# Designing a small binder for a strand edge and its neighbouring helix

An exposed strand edge poses a chemical problem. Its backbone offers hydrogen bonds, but water already satisfies them, so a binder has to replace that water while also suiting the side chains nearby. Here those side chains mixed greasy valines with charged glutamates and arginines, and they belonged to a pyridoxamine 5'-phosphate oxidase family protein from Desulfuromonadales.

The target sequence was: MISKKLKQFIEGSSFAFVASADQRARPHLAAAEHLKVSDPRHIVFDSWVCPKTLENVVEVPRLALAVVDPISARGYQLECFVESAVEASASSGRNATATHQQIHARLVVRIEGILEFAPGPHSDQPLGIEA

The starting design, a minibinder of 78 residues, was: GLYEVEELPADDPGYKIVRVLVLNVSYKRGLLRDSKAAGMRVIMPAYNPEDRNQVTYDFLVKRSSKRALRQIRRIRRQ

Modelled complex:
Amino acid sequence: MISKKLKQFIEGSSFAFVASADQRARPHLAAAEHLKVSDPRHIVFDSWVCPKTLENVVEVPRLALAVVDPISARGYQLECFVESAVEASASSGRNATATHQQIHARLVVRIEGILEFAPGPHSDQPLGIEA
Amino acid sequence: GLYEVEELPADDPGYKIVRVLVLNVSYKRGLLRDSKAAGMRVIMPAYNPEDRNQVTYDFLVKRSSKRALRQIRRIRRQ
């Protein structure tokens, strides 16, 4: 479960790295802003725009999130299951002249693991689901 | 069967939404491959939060597409 302290750290961060992979294990790294901890087990991305992540999670519903304070060089990796990824009903698609329609999706992810994320030998230490 | 199918209106009247409940996730890869080949675009995955062996996909489907109509009939037979 995400603690109150971890929630404040996540929601106070300017961005997170978001890792996904396709079914051939080809990795992709995106950046996301404005993470919301909706409850102790869930993070919501209200307006996801990276199309490659959306393609990946259709078949491989797993993400890793890295949230790092750049001053302290300390942070967390969150192991996530993608419970849903729903495209908005296309207010962005109303302009027929747009050659690259902006896709916006709401992602709901469940936290399944919390790891220390830092340079050095302590990285990837499990903090348990309750950190 | 493998799937349950529901058809829903889309915002664009030239399209419809075909909602497919996959009753066991082992069947999802074949569904996705064949539906993509038929021109059906995935606009939602959603897992049952109490049973991750079940996932629902919404496909955006052009109403005039004969390839998509054939694929939908195949899905309904399974």
């Amino acid at each position: 479960m995400i603690s109150k302290k971890l929630k404040q750290f996540i929601e106070g961060s300017s961005f997170a790295f978001v890792a996904s992979a396709d079914q051939r294990a080809r990795p992709h790294l995106a950046a996301a802003e404005h993470l919301k901890v909706s409850d102790p087990r869930h993070i919501v991305f209200d307006s996801w725009v990276c199309p490659k992540t959306l393609e990946n999670v259709v078949e491989v519903p797993r993400l890793a999130l890295a949230v790092v304070d750049p001053i302290s060089a300390r942070g967390y990796q969150l192991e996530c299951f993608v419970e849903s990824a729903v495209e908005a009903s296309a207010s962005s698609g109303r302009n027929a002249t747009a050659t690259h329609q902006q896709i916006h999706a709401r992602l709901v992810v469940r936290i399944e693991g919390i790891l220390e994320f830092a340079p050095g030998p302590h990285s990837d230490q499990p903090l348990g689901i309750e950190a | 069967g493998l799937y349950e199918v529901e058809e829903l209106p889309a915002d664009d009247p030239g399209y419809k939404i075909v909602r497919v409940l996959v009753l066991n996730v082992s069947y999802k890869r074949g569904l996705l491959r064949d539906s993509k080949a038929a021109g059906m675009r995935v606009i939602m995955p959603a897992y049952n939060p109490e049973d991750r062996n079940q996932v629902t996909y919404d496909f955006l489907v052009k109403r005039s597409s004969k390839r998509a109509l054939r694929q939908i009939r195949r899905i309904r037979r399974q």

All structures were predicted, and every change in binding was a model's judgment of them, with nothing measured.

At the start, the binder's third strand paired with the target backbone at Glu83, Ala85 and Glu87, while its first helix lay against target Val58 and Glu59. A script chose the swaps, making each candidate from the incumbent, the best design so far.

## Around the target helix and strand edge

The first candidate, L32M+Y57F, scored far below the starting design. Leu32, in the binder's first helix, had rested against target Val58 and Glu59, and Tyr57, in its fourth strand, had hydrogen-bonded to the Val58 backbone. Both replacements only grazed Val58. Phenylalanine lacks the hydroxyl for that bond, and flexible methionine may have fitted less snugly, but the two costs could not be separated.

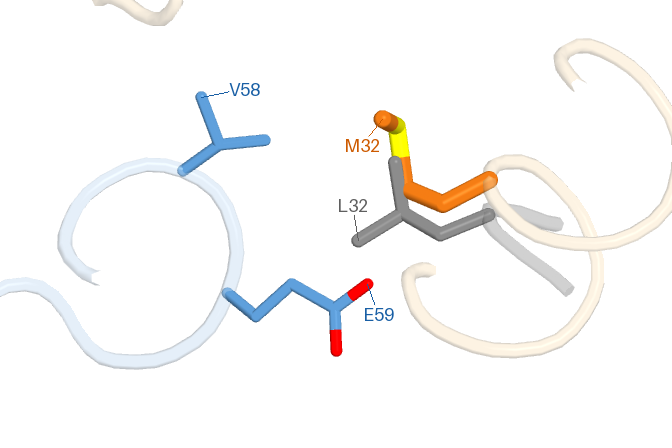
Binder swap L32M beside target Val58 and Glu59, with the old side chain gray, the new one orange and target residues blue. Dashes in these pictures mark polar contacts in a single prediction; the text counts only contacts that most of the models share.

R29Y+A46D was much less likely to bind, by the model. Binder Arg29, in the helix, had only brushed target Gln23, and binder Ala46 had lightly touched target Glu83 and Ser84. The candidate could not be placed reliably. An aspartate near Glu83 might have been repelled, though the faint original contacts explained little.

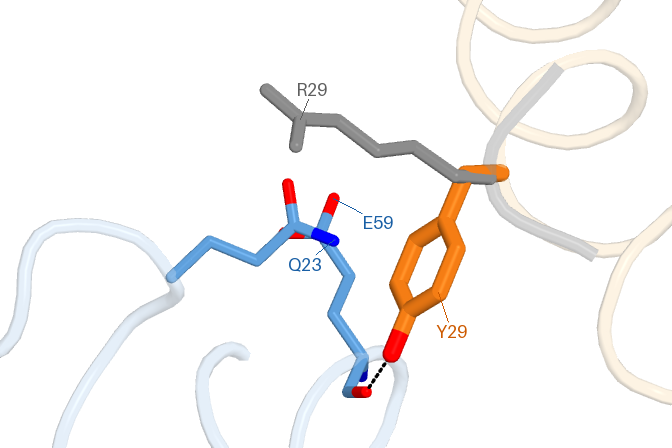
Binder swap R29Y with target Gln23 and Glu59.

With R41P+Y57S, predicted binding was far weaker. The swaps removed the binder side chains that had formed a salt bridge to target Glu87 and a hydrogen bond to target Val58, and no trustworthy pose emerged. Proline may also have distorted the third strand, since it lacks a backbone amide hydrogen.

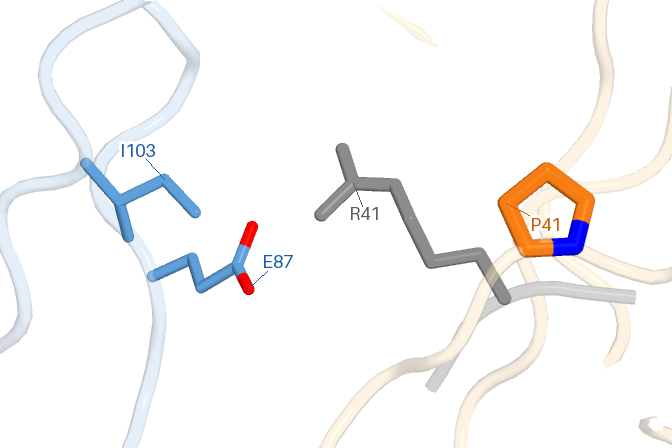
Binder swap R41P, laid onto the earlier design's pose, near target Glu87 and Ile103.

K28E+Y57T fell far below the incumbent. Lys28, on the binder helix, had donated a hydrogen bond to the backbone of target Glu59. Glutamate cannot normally do that, and threonine was probably too short to reach target Val58 as tyrosine had. With the new arrangement uncertain, both explanations remained inferences.

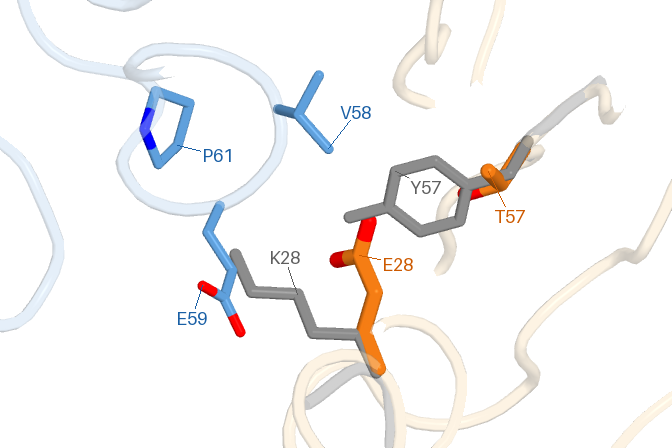
Binder swaps K28E+Y57T, overlaid on the earlier pose, with target Val58, Glu59 and Pro61.

The model judged Y47R+R52Y much less likely to bind. Binder Tyr47 had lain against target Pro61 and Phe81 while pairing its backbone with Glu83. In the following loop, binder Arg52 had touched target Phe81 and formed a salt bridge with Glu112, despite the nearby positive charges of target Arg62 and Arg110. Exchanging ring and charge left no dependable pose, suggesting that their placement mattered.

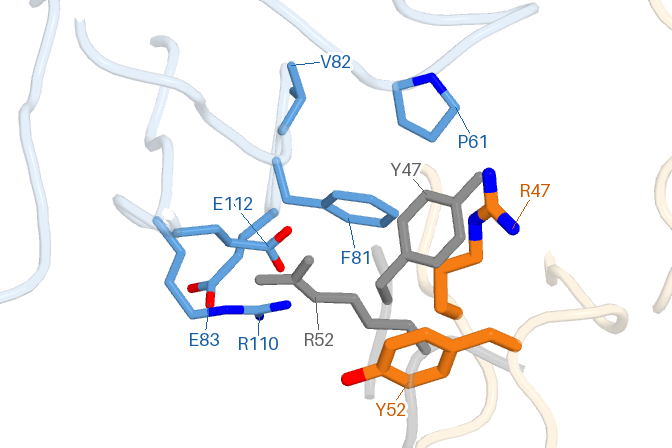
Binder swaps Y47R+R52Y among target Pro61, Phe81, Val82, Glu83, Arg110 and Glu112.

R33K+K36R was predicted to bind more tightly, and it became the incumbent. Neither of these binder helix positions had held a steady contact with the target. Lys33 still held none, but Arg36 formed a salt bridge with target Glu59. Arginine's longer reach and broad charged group plausibly suited that carboxylate, although neither swap was tested alone. Both were carried forward.

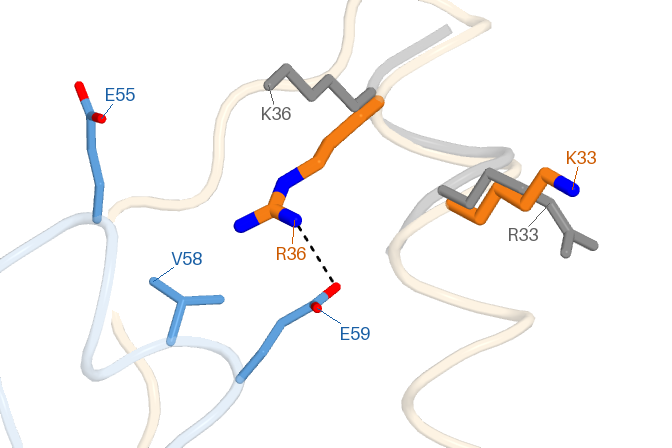
Binder swaps R33K+K36R with target Glu55, Val58 and Glu59.

## The paired strands and their surroundings

R19E+P49K scored far below the new incumbent. Arg19, in the binder's second strand, had no lasting target contact, and binder Pro49, in a loop, had merely skimmed target Glu83. The model could not settle on a complex, and the contacts did not explain why. An effect on the binder's own fold was possible.

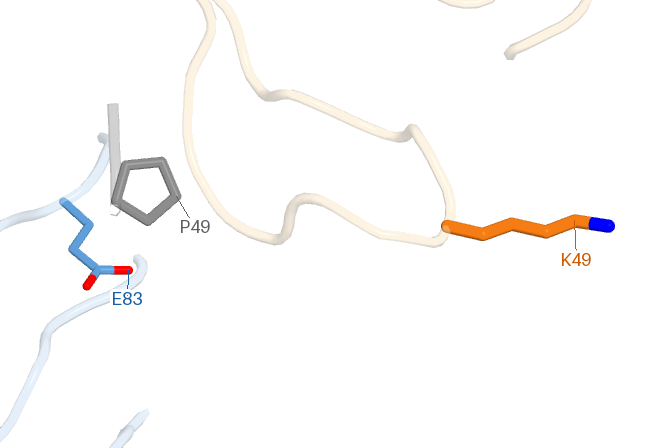
Binder swap P49K, superimposed on the earlier pose, beside target Glu83.

For P45E+R52M, the prediction was much weaker binding. Pro45, in the binder's third strand, had nestled against target Val58 and Ala85, with a backbone hydrogen bond to the latter. No reliable pose was found. A charge in that greasy spot was probably costly, and methionine could not replace binder Arg52's salt bridge to target Glu112.

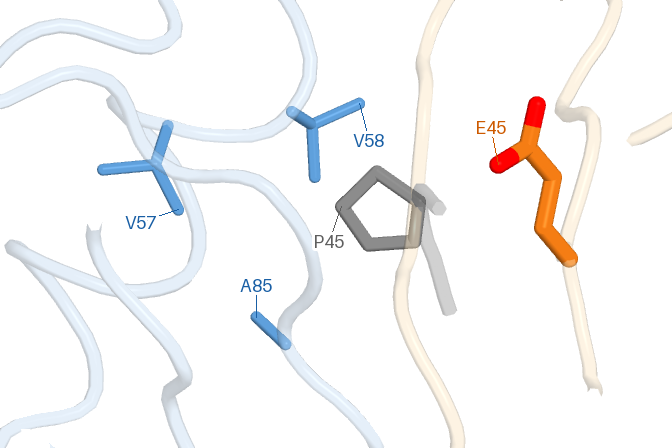
Binder swap P45E, set onto the earlier pose, with target Val57, Val58 and Ala85.

K16I+P45F scored far above the incumbent and replaced it. Binder Ile16, like the lysine before it, made no steady target contact. Binder Phe45 kept the backbone bond to target Ala85 and spread across Val57, Val58, Val82, Ser84 and Ala85, spanning the target's helix and strand.

Farther away, binder Asp12 gained a backbone bond to target Ser92, while binder Ile17 and Leu60 settled against target Ser91 and Gly93, respectively. Filling a hydrophobic hollow seemed the likelier source of the gain, but an indirect contribution from Ile16 remained possible. Both swaps were kept.

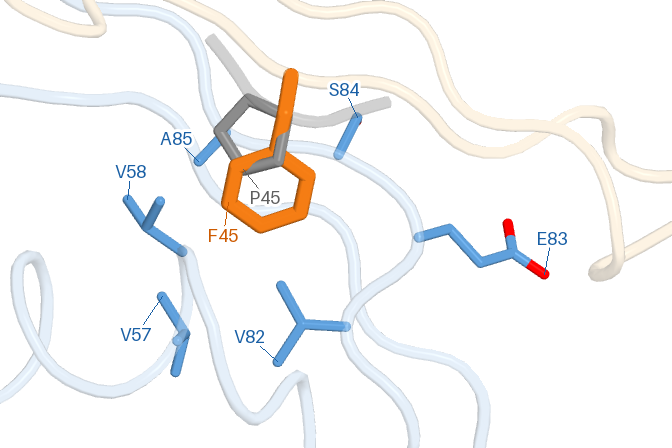
Binder swap P45F among target Val57, Val58, Val82, Glu83, Ser84 and Ala85.

R29Q+I43T scored about level with the incumbent and was not adopted. Binder Gln29 still touched target Gln23 but lacked the hydrogen bond that Arg29 made in this incumbent. Binder Thr43 preserved the backbone pairing with target Glu87 while losing isoleucine's contact with Ala90. Contacts with target Ser91 and Gly93 also lapsed, so these outlying interactions appeared dispensable.

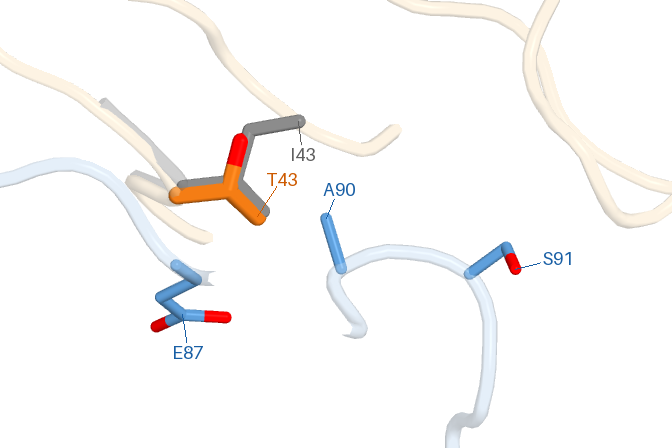
Binder swap I43T near target Glu87, Ala90 and Ser91.

R36K+F45P, which restored two original residues, was predicted to bind far more weakly. Binder Lys36 maintained the salt bridge to target Glu59 this time, whereas binder Pro45 reached only target Val58 and Ala85. Contacts with target Ser91 and Ser92 were lost too. The surviving bridge pointed toward position 45 as the main cause, and Ile16, still present, was not enough to preserve the gain.

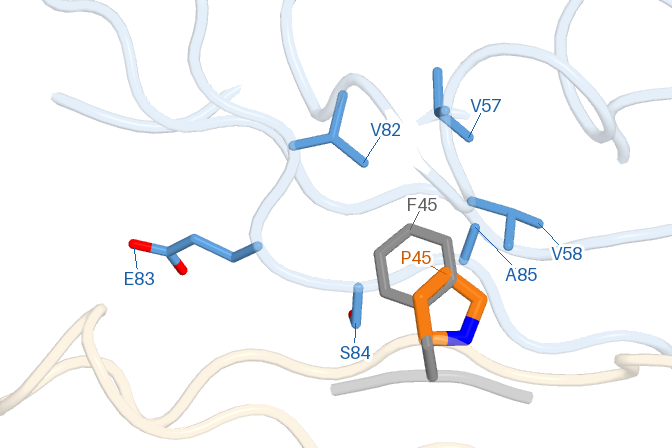
Binder swap F45P with target Val57, Val58, Val82, Glu83, Ser84 and Ala85.

By the model, A46Y+Y47E was less likely to bind. Binder Tyr46 leaned on target Ser84. Binder Glu47 kept its backbone pairing and gained a salt bridge to target Arg110, but it lost target Pro61 and sat near the like charge of Glu83. Meanwhile, binder Arg52 let go of target Phe81 and Glu112. The new bridge apparently did not repay those disruptions.

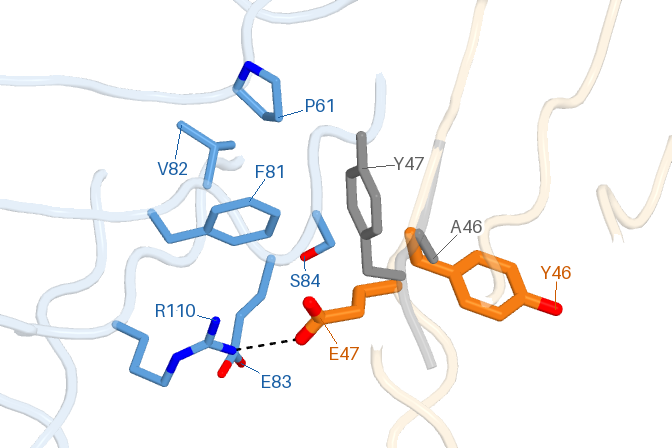
Binder swaps A46Y+Y47E beside target Pro61, Phe81, Val82, Glu83, Ser84 and Arg110.

## The serine-rich flank and the central strand

A10L+R29T left predicted binding essentially unchanged, and the incumbent stayed. Binder loop position 10 traded a glancing touch on target Ser91 for one on Gly93, and binder Thr29 lost the hydrogen bond to target Gln23. The backbone bonds from binder Asp11 and Asp12 to target Ser91 and Ser92 also disappeared, again suggesting that this flank contributed little.

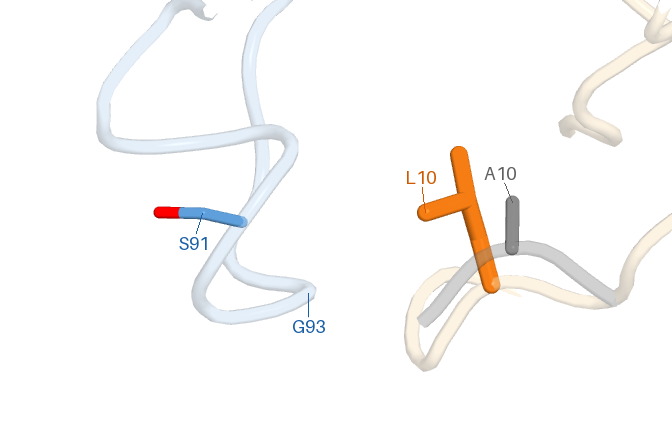
Binder swap A10L with target Ser91 and Gly93.

I17F+I43T came in far below the incumbent. Binder Ile17 had touched target Ser91, and binder Ile43 had lain along target Glu87 and Ala90, but the candidate had no credible placement. Since Thr43 had been tolerated earlier, suspicion fell on Phe17 or on the combination. A rigid, bulky ring may have been hard to accommodate on the binder's second strand.

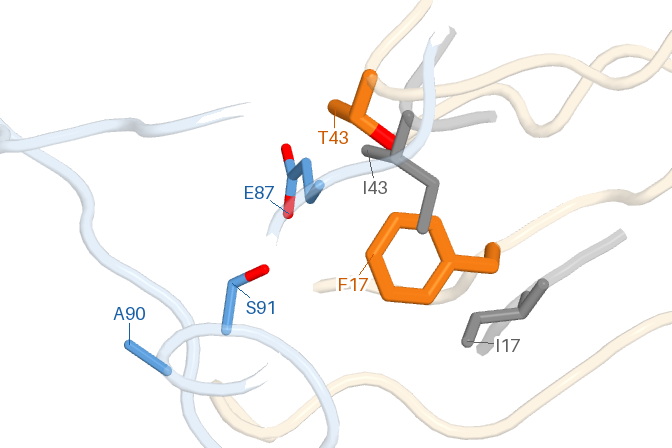
Binder swaps I17F+I43T near target Glu87, Ala90 and Ser91.

I17R+F45I was about as likely to bind as the incumbent, by the model, and was not kept. Binder Arg17 gave up the contact with target Ser91, and the nearby loop lost its backbone bonds to the target. Binder Ile45 still covered target Val57 and Val58 and bonded to the Ala85 backbone. An aromatic ring therefore seemed unnecessary at position 45.

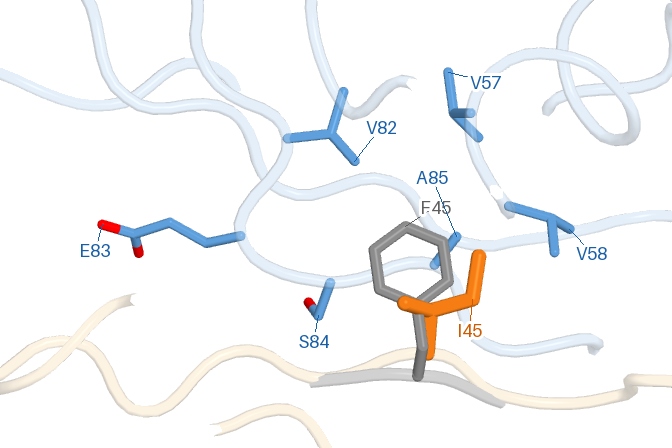
Binder swap F45I among target Val57, Val58, Val82, Glu83, Ser84 and Ala85.

Y47R+R52K was predicted to bind much more weakly. Binder Arg47 retained the backbone bond to target Glu83 and contact with Phe81, but no longer lay against Pro61. Binder Lys52 held nothing steadily, so keeping the positive charge did not keep the bridge to target Glu112. Contacts on the serine-rich flank went as well. The flat groups of tyrosine and arginine may each have suited their original places, though either swap could have dominated.

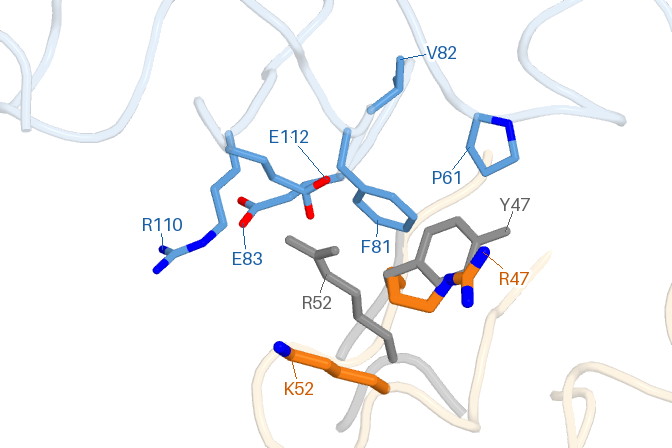
Binder swaps Y47R+R52K with target Pro61, Phe81, Val82, Glu83, Arg110 and Glu112.

I17L+R29Y roughly tied with the incumbent, which remained in place. Binder Leu17 had no steady hold on target Ser91, and binder Tyr29 rested on target Gln23 without a hydrogen bond. Tolerance of tyrosine here cast suspicion on Asp46 in the earlier R29Y+A46D candidate, although the surrounding design had since changed.

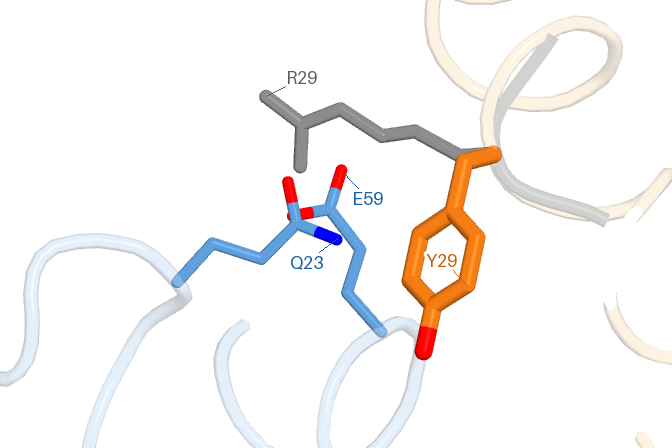
Binder swap R29Y beside target Gln23 and Glu59.

With K28R+F45V, modelled binding hardly moved, and neither swap was retained. Binder Arg28 preserved the hydrogen bond to the backbone of target Glu59. Binder Val45 kept its backbone bond but packed only against target Ala85, while binder Tyr57 gained contact with target Val58. Valine was thus tolerated with no broader contact than proline had made, so packing alone could not explain position 45. A preference for strand geometry, shared by valine, isoleucine and phenylalanine, offered a more consistent explanation.

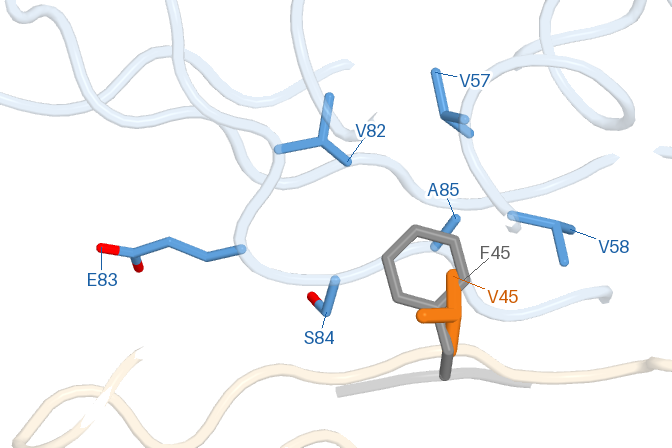
Binder swap F45V with target Val57, Val58, Val82, Glu83, Ser84 and Ala85.

D11N+I17L scored on a par with the incumbent and did not displace it. Binder Asn11 touched and hydrogen-bonded to target Ser91, replacing aspartate's backbone pairing. Binder Leu17 again made no steady contact, and binder Asp12 lost its bond to target Ser92. This flank appeared to accept several arrangements.

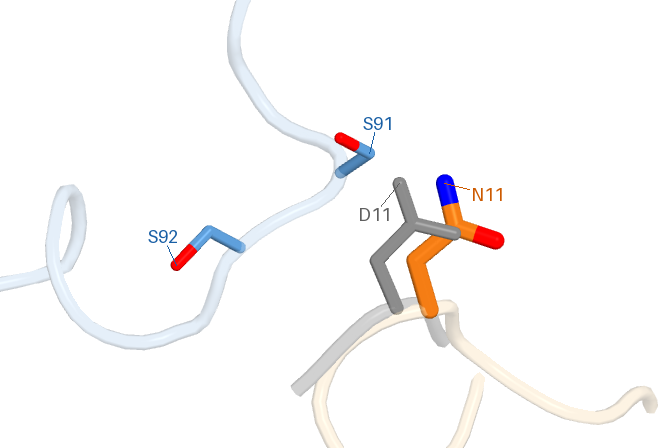
Binder swap D11N near target Ser91 and Ser92.

## The whole interface

The best design overall was the one produced by K16I+P45F. It carried K16I+R33K+K36R+P45F relative to the start, had a confidently modelled interface, and was predicted to bind far more tightly than the starting design.

Its sequence was: GLYEVEELPADDPGYIIVRVLVLNVSYKRGLLKDSRAAGMRVIMFAYNPEDRNQVTYDFLVKRSSKRALRQIRRIRRQ

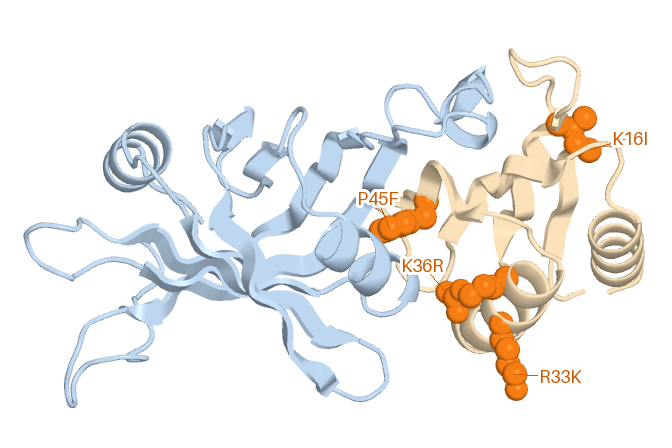
The final complex, with the target pale blue, the binder pale orange and side chains that differ from the start as orange spheres.

The predictions favored a binder strand whose positions 43, 45 and 47 paired with the backbone of target Glu87, Ala85 and Glu83. At position 45, they favored a hydrophobic, strand-forming residue: phenylalanine reached most broadly, but candidates with isoleucine or valine did about as well. Around target Phe81, they preferred binder Tyr47 against target Pro61, together with binder Arg52 bridging to target Glu112.

At target Val58 and Glu59, the favored binder offered a positively charged hydrogen-bond donor at 28, leucine at 32, arginine at 36 and tyrosine at 57. It also kept Arg41 opposite target Glu87. Because swaps came in pairs, these individual preferences remained inferences. Binder positions 10, 11 and 29 seemed permissive.

The predictions argued against proline or glutamate at binder position 45, proline at 41, a charge in place of Tyr47 and the loss of Tyr57, and probably against aspartate at 46 and phenylalanine at 17. Above all, they favored an intact strand pairing, with nonpolar side chains against the target's valines and positive partners for the glutamates around them.